The target is a PqqD family protein from a Verrucomicrobiota bacterium. Its binding site lies where an exposed strand edge meets a helix, and the binder is a 115-residue nanobody. All structures and effects on binding described here are computed predictions, not laboratory measurements.

Target sequence: MTMDSIVVAGNDQVTTDLDGETIGLQMANGIYFNLNPVGTSVWKLIQEPRKVRRIYEELINEYTVQPEVCERDLLALLQQLAEAQLVIVES

Starting nanobody: EVQLVESGGGLVQAGESLRLSCAASGSIDPNPFMGWYRQPPGKQREGVAAISNNGLKLYAESVKGRFAISKANAKNTVYLQMNSLRPEDTAVYYCKVEQGSDDYWGQGTQVTVSS

This is the structural model for those sequences.
Amino acid sequence: MTMDSIVVAGNDQVTTDLDGETIGLQMANGIYFNLNPVGTSVWKLIQEPRKVRRIYEELINEYTVQPEVCERDLLALLQQLAEAQLVIVES
Amino acid sequence: EVQLVESGGGLVQAGESLRLSCAASGSIDPNPFMGWYRQPPGKQREGVAAISNNGLKLYAESVKGRFAISKANAKNTVYLQMNSLRPEDTAVYYCKVEQGSDDYWGQGTQVTVSS
Repeated sequence: MTMDSIVVAGNDQVTTDLDGETIGLQMANGIYFNLNPVGTSVWKLIQEPRKVRRIYEELINEYTVQPEVCERDLLALLQQLAEAQLVIVES
Repeated sequence: EVQLVESGGGLVQAGESLRLSCAASGSIDPNPFMGWYRQPPGKQREGVAAISNNGLKLYAESVKGRFAISKANAKNTVYLQMNSLRPEDTAVYYCKVEQGSDDYWGQGTQVTVSS
């Protein structure tokens, strides 16, 4: 997973917003997931294929955070979502 | 390497609560993926809940609404609050840490729920 990777949410989830957070169910494996407000912002951006660098740019504009912390944490979140089969890495 | 110490298991009655703790030590990444698995008697180990430092939480359908995972990041300690316990929750509960390409497992703690 790099800043030049293209990511998209998988198509096997049902989600809803609750108080700025995401609650979802991954249908194939019956796993429930919860995303906090920052994770919800990322989740909304990847409903269509999106380059990671583009997501980073949106987060830097939306939140007060150090650039290197944002990059590190965004890459970690996307990697963890991919490992949970919630995100597809397209290239 | 990473070492994991689970605690908080025991024998309880159905409907009661337990809180499991897992303390991780050693070479911990900044954003490890930490969680709980369980192995019921005579069954395969199954995922229960997981948490990341980035606000991602996962729950198996069978425990959603009853169990809550949380983390004390400063101590690399993950907790599993288990409410409304049922006999089918009887299992050995294992802590797991995923970081890089490595998986680390605890020794397990027994949870027994009597009817």

Numbering is sequential along each chain rather than by an antibody scheme. At the start, the backbone of binder CDR2 residues G55, K57 and Y59 hydrogen-bonds to that of target N36, N34 and Y32. Between them, binder L56 rests against target L35, Q80 and L81, and binder L58 against target I31 and F33. CDR1 meets the helix. Each candidate is made from the parent, the best design so far.

The first candidate, L to K at position 56 with L to I at position 58, seems to hurt predicted binding severely. Both leucines cover largely nonpolar target surface in the parent, and the variant cannot be placed reliably. Burying a charged lysine is a plausible cost, although the substitutions are not tested separately.

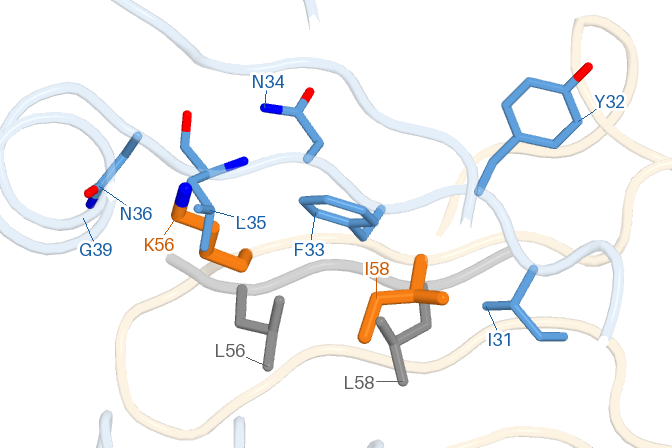
L to K at position 56 and L to I at position 58 on the parent's pose near target I31, F33 and L35, with old side chains gray, new ones orange and target residues blue. The close-ups each come from a single predicted structure, whose polar contacts are dashed; the text follows the consensus of the predictions, so the two can differ.

With L to M at position 56 and Y to E at position 59, the binder is predicted to grip about as tightly as the parent. It sits differently, however: M56 lies against target T16 and I23, and the backbone at position 59 pairs with target T15 instead of Y32. The tie therefore says little about tolerance in the original pose, and the parent is retained.

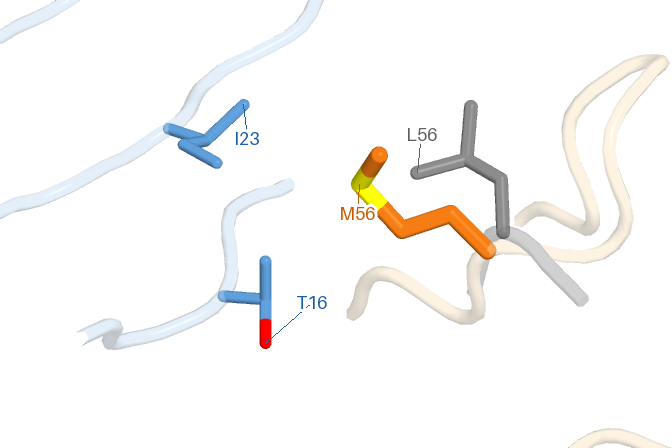
L to M at position 56 near target T16 and I23, with the parent laid onto the candidate's pose.

Swapping F to D at position 33 and L to W at position 58 leaves a much weaker predicted binder, with no dependable placement. In the parent, binder F33 leans on target Q80. Aspartate gives up that aromatic surface and may repel target E83, while tryptophan may crowd the space that L58 fills.

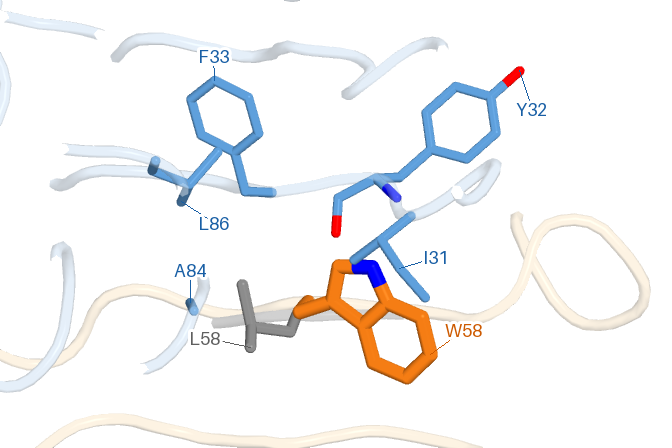
L to W at position 58 on the parent's pose, near target I31, F33 and L86.

N to H at position 54, made alone, appears to damage modelled binding badly. The parent's asparagine touches target L77, whereas the histidine variant yields no trustworthy complex. The larger ring may fit poorly against the helix.

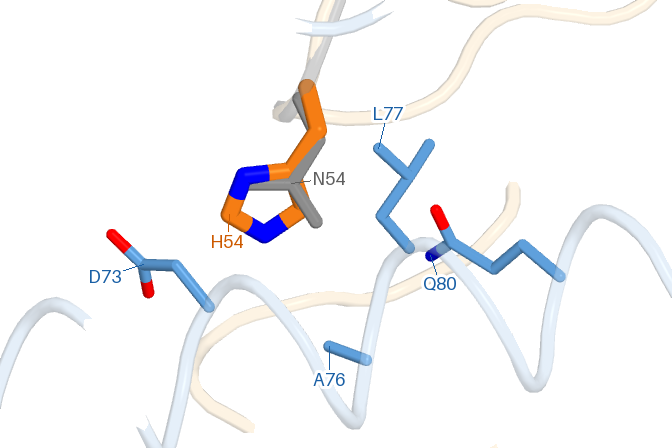
N to H at position 54 beside target D73, A76, L77 and Q80.

Once S to N at position 52 and L to Q at position 58 are made, the expected grip is far looser than the parent's, and the binder's position is uncertain. Asparagine may not reproduce the serine's hydrogen bond to target Q80, and glutamine puts a polar amide where leucine covered target I31 and F33.

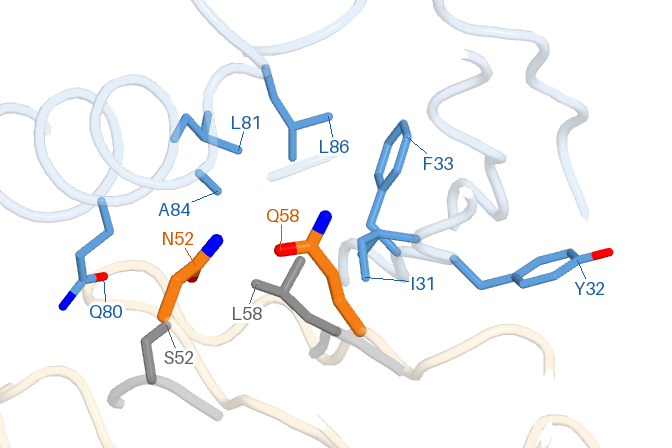
S to N at position 52 and L to Q at position 58 on the parent's pose, near target I31, F33 and Q80.

Changing G to S at position 55 gives a stronger predicted binder. Serine keeps the backbone bond to target N36 and takes over contact with target L77 from binder N54, which now hydrogen-bonds to N36. Binder P30 also reaches target R72, while binder E61 loses its backbone bond to target G30. A closer fit around N36 and L77 may explain the gain, and this candidate becomes the parent.

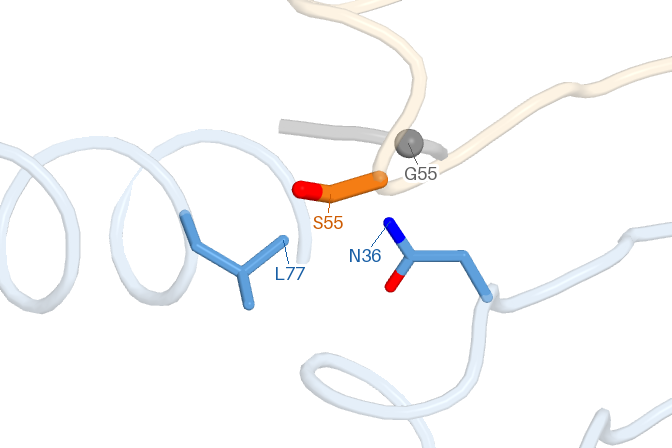
G to S at position 55 beside target N36 and L77.

L to V at position 58 with Y to W at position 59 seems to hurt computed binding. Tryptophan keeps the backbone bond and adds contact with target Y32, F33 and N34, but the shorter valine holds target I31 without reaching F33. Binder N31 also loses its hydrogen bond to target D73. The added aromatic contact apparently does not offset these losses.

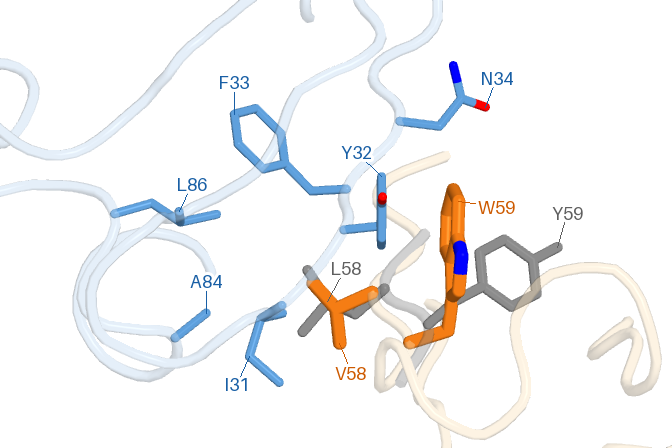
L to V at position 58 and Y to W at position 59 near target I31, Y32, F33 and N34.

After K to G at position 57 and L to S at position 58, the binder is predicted to hold far more loosely, and no credible arrangement emerges. Binder K57 pairs with target N34 through its backbone, which glycine could make too flexible. Serine also removes most of the nonpolar surface facing target I31 and F33.

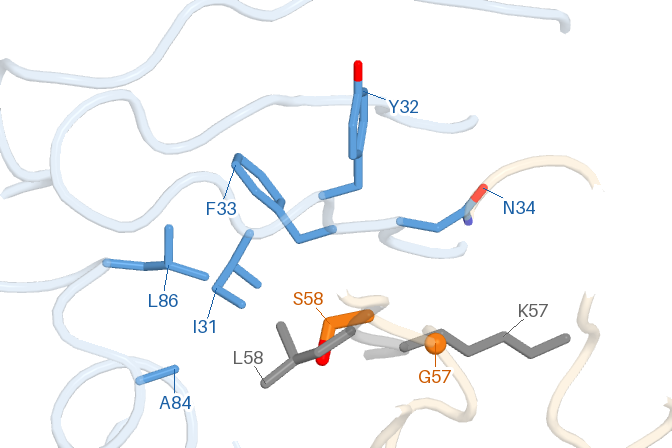
K to G at position 57 and L to S at position 58 on the parent's pose, near target I31, F33 and N34.

Substituting F to W at position 33 and S to T at position 52 makes the binder stronger in the prediction. Tryptophan retains the contact with target Q80, extends to A84 and hydrogen-bonds to E83, which a phenylalanine ring cannot do. Threonine settles against Q80, which the parent's serine only grazes. Either may drive the gain, which comes despite lost contacts with target R72 and D73 and the loss of the backbone bond from binder S55 to target N36. Both substitutions are carried forward.

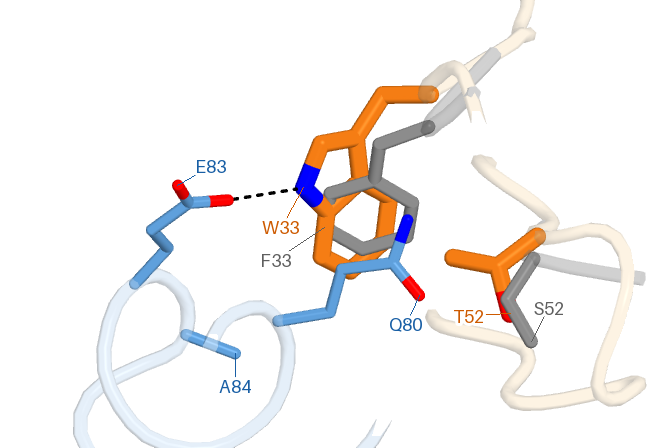
F to W at position 33 and S to T at position 52 beside target Q80, E83 and A84.

L to F at position 58 appears to reduce predicted binding. The ring keeps leucine's contacts with target I31, F33 and A84 and adds L86, and hydrogen bonds form elsewhere to target Q80 and N36. However, binder W33 parts from target A84, and binder N54 from target L77. The extra bulk may displace its neighbours, but the contacts alone do not clearly explain the result.

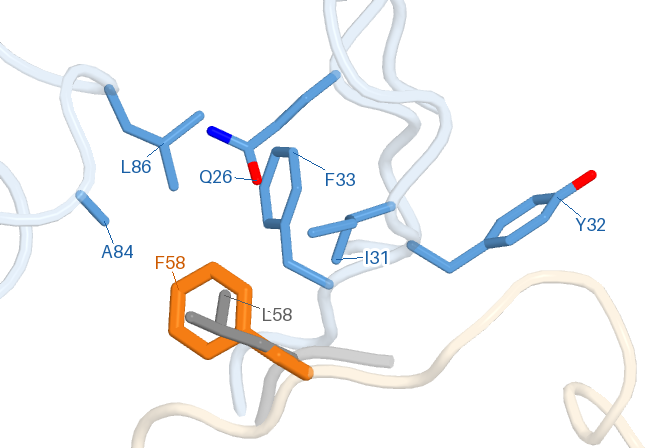
L to F at position 58 among target I31, F33, A84 and L86.

With N to Q at position 31 and L to H at position 58, the modelled grip is much looser, and the complex is too uncertain to interpret. In the parent, binder N31 touches target A76 and makes a backbone hydrogen bond to Q80. A longer amide could disturb that fit, and polar histidine probably suits the leucine's hydrophobic patch poorly.

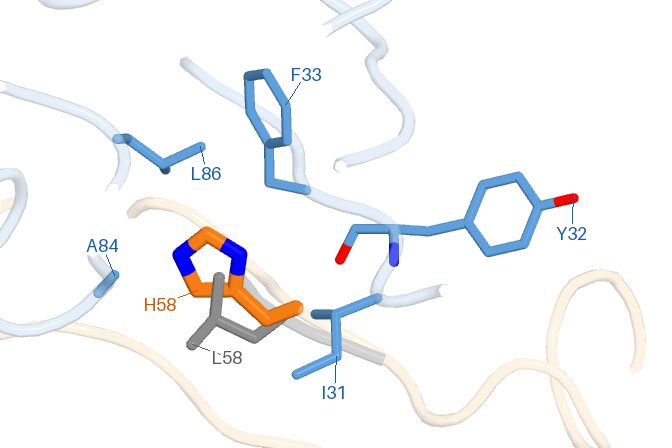
L to H at position 58 on the parent's pose, near target I31, F33 and A84.

Swapping L to P at position 56 is expected to leave a far weaker binder. The nanobody shifts to another pose, where proline only brushes target T16 and the leucine's contacts with target L35, Q80 and L81 are gone. Proline is short and constrains the backbone, so it likely disrupts both the packing and the strand pairing.

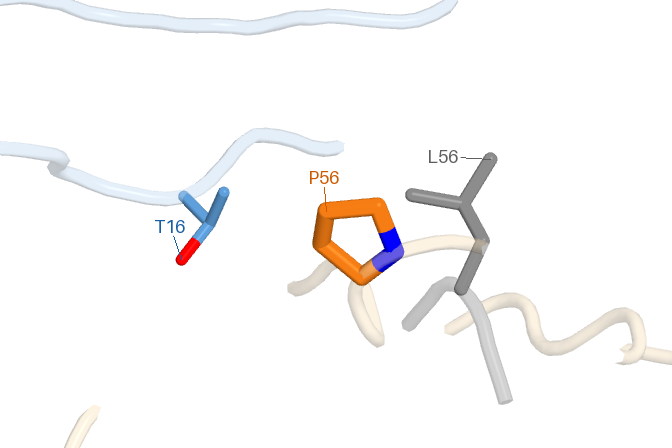
L to P at position 56 near target T16, with the parent laid onto the candidate's pose.

N to G at position 54 with L to F at position 56 seems to impair predicted binding greatly, leaving no well-defined complex. Glycine removes the side chain that meets target L77, and phenylalanine may be too large for the space beside target L35 and L81. Either could be responsible.

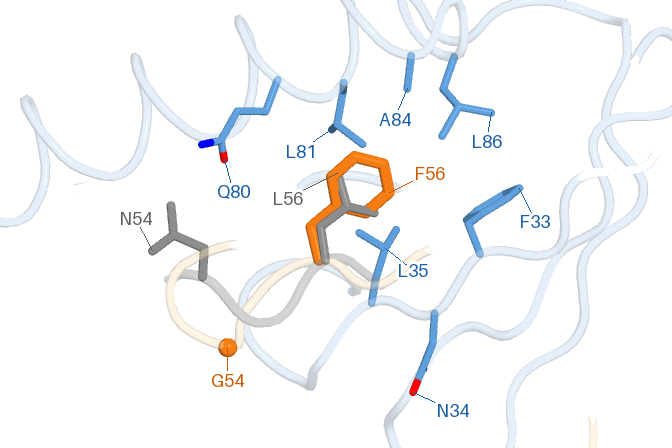
N to G at position 54 and L to F at position 56 near target L35, N36, Q80 and L81.

Once T to V at position 52 and N to V at position 54 are made, the computed hold is far weaker, and the binder has no reliable placement. Valine resembles threonine in shape but offers no hydroxyl to target Q80. At position 54, its branching may disfavour the turn that sets asparagine against target N36 and L77.

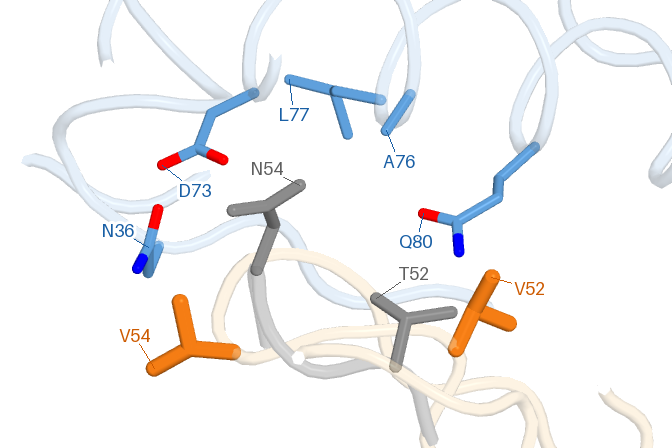
T to V at position 52 and N to V at position 54 near target N36, L77 and Q80.

Introducing N to Y at position 54 and L to I at position 58 produces a much poorer predicted binder. Tyrosine touches and hydrogen-bonds to target D73 but gives up N36 and L77. Isoleucine keeps target I31 while losing F33 and A84, and binder L56 separates from target Q80. New hydrogen bonds, including one from binder T52 to Q80, apparently cannot replace that packing.

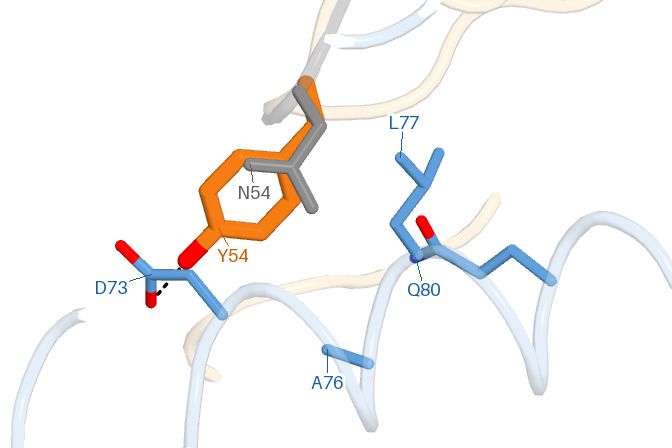
N to Y at position 54 beside target D73, A76, L77 and Q80.

S to G at position 55 with Y to F at position 59 seems to help predicted binding. Glycine restores the backbone bond to target N36, which the parent's serine merely rests against, and phenylalanine preserves the backbone bond to target Y32. Because serine helped earlier, the preference at position 55 may depend on binder W33 and T52, or the gain may come from F59. Both substitutions are kept.

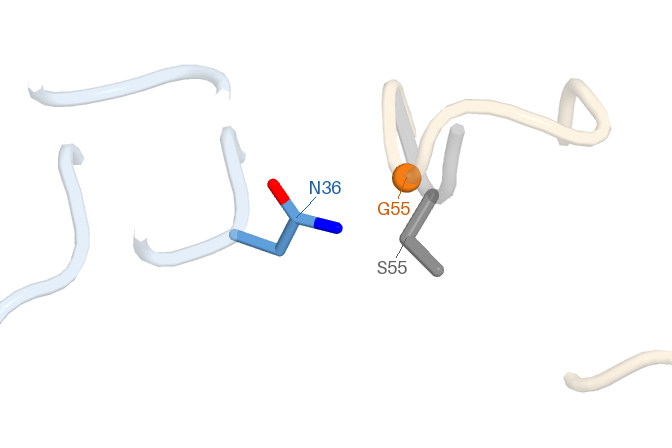
S to G at position 55 beside target N36.

This last candidate is the best overall and is predicted to bind far better than the starting design, with a confidently modelled interface. It carries F to W at position 33, S to T at position 52 and Y to F at position 59, while position 55 has returned to glycine.

Final nanobody: EVQLVESGGGLVQAGESLRLSCAASGSIDPNPWMGWYRQPPGKQREGVAAITNNGLKLFAESVKGRFAISKANAKNTVYLQMNSLRPEDTAVYYCKVEQGSDDYWGQGTQVTVSS

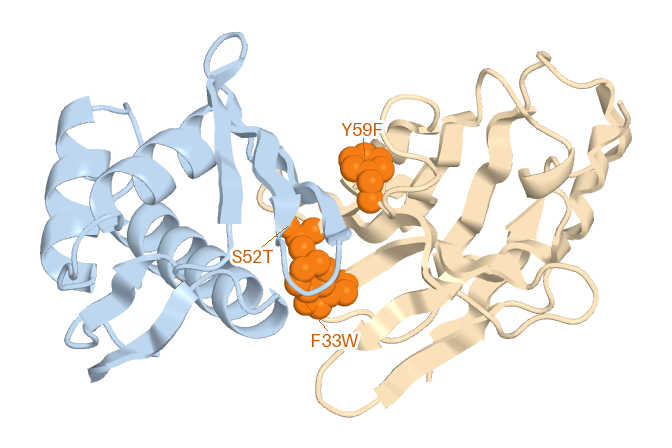
The final complex, with the target pale blue, the binder pale orange and the changed binder side chains W33, T52 and F59 as orange spheres.

Against this target, the predictions favour a CDR2 whose backbone at positions 55, 57 and 59 pairs with target N36, N34 and Y32. They favour leucine at position 56, against target L35 and L81, and at position 58, against target I31 and F33. Every candidate that replaces binder L58 or N54 fares worse, although only F58 and H54 are tested alone. On the helix, the preferred pair is binder W33 and T52, which together cover target Q80 while the tryptophan reaches E83 and A84. Position 55 suits a small residue, and the best design combines glycine there with phenylalanine at position 59. The predictions argue against proline or charge at position 56, a change of size or polarity at position 58, and new contacts gained at the expense of the leucines' fit.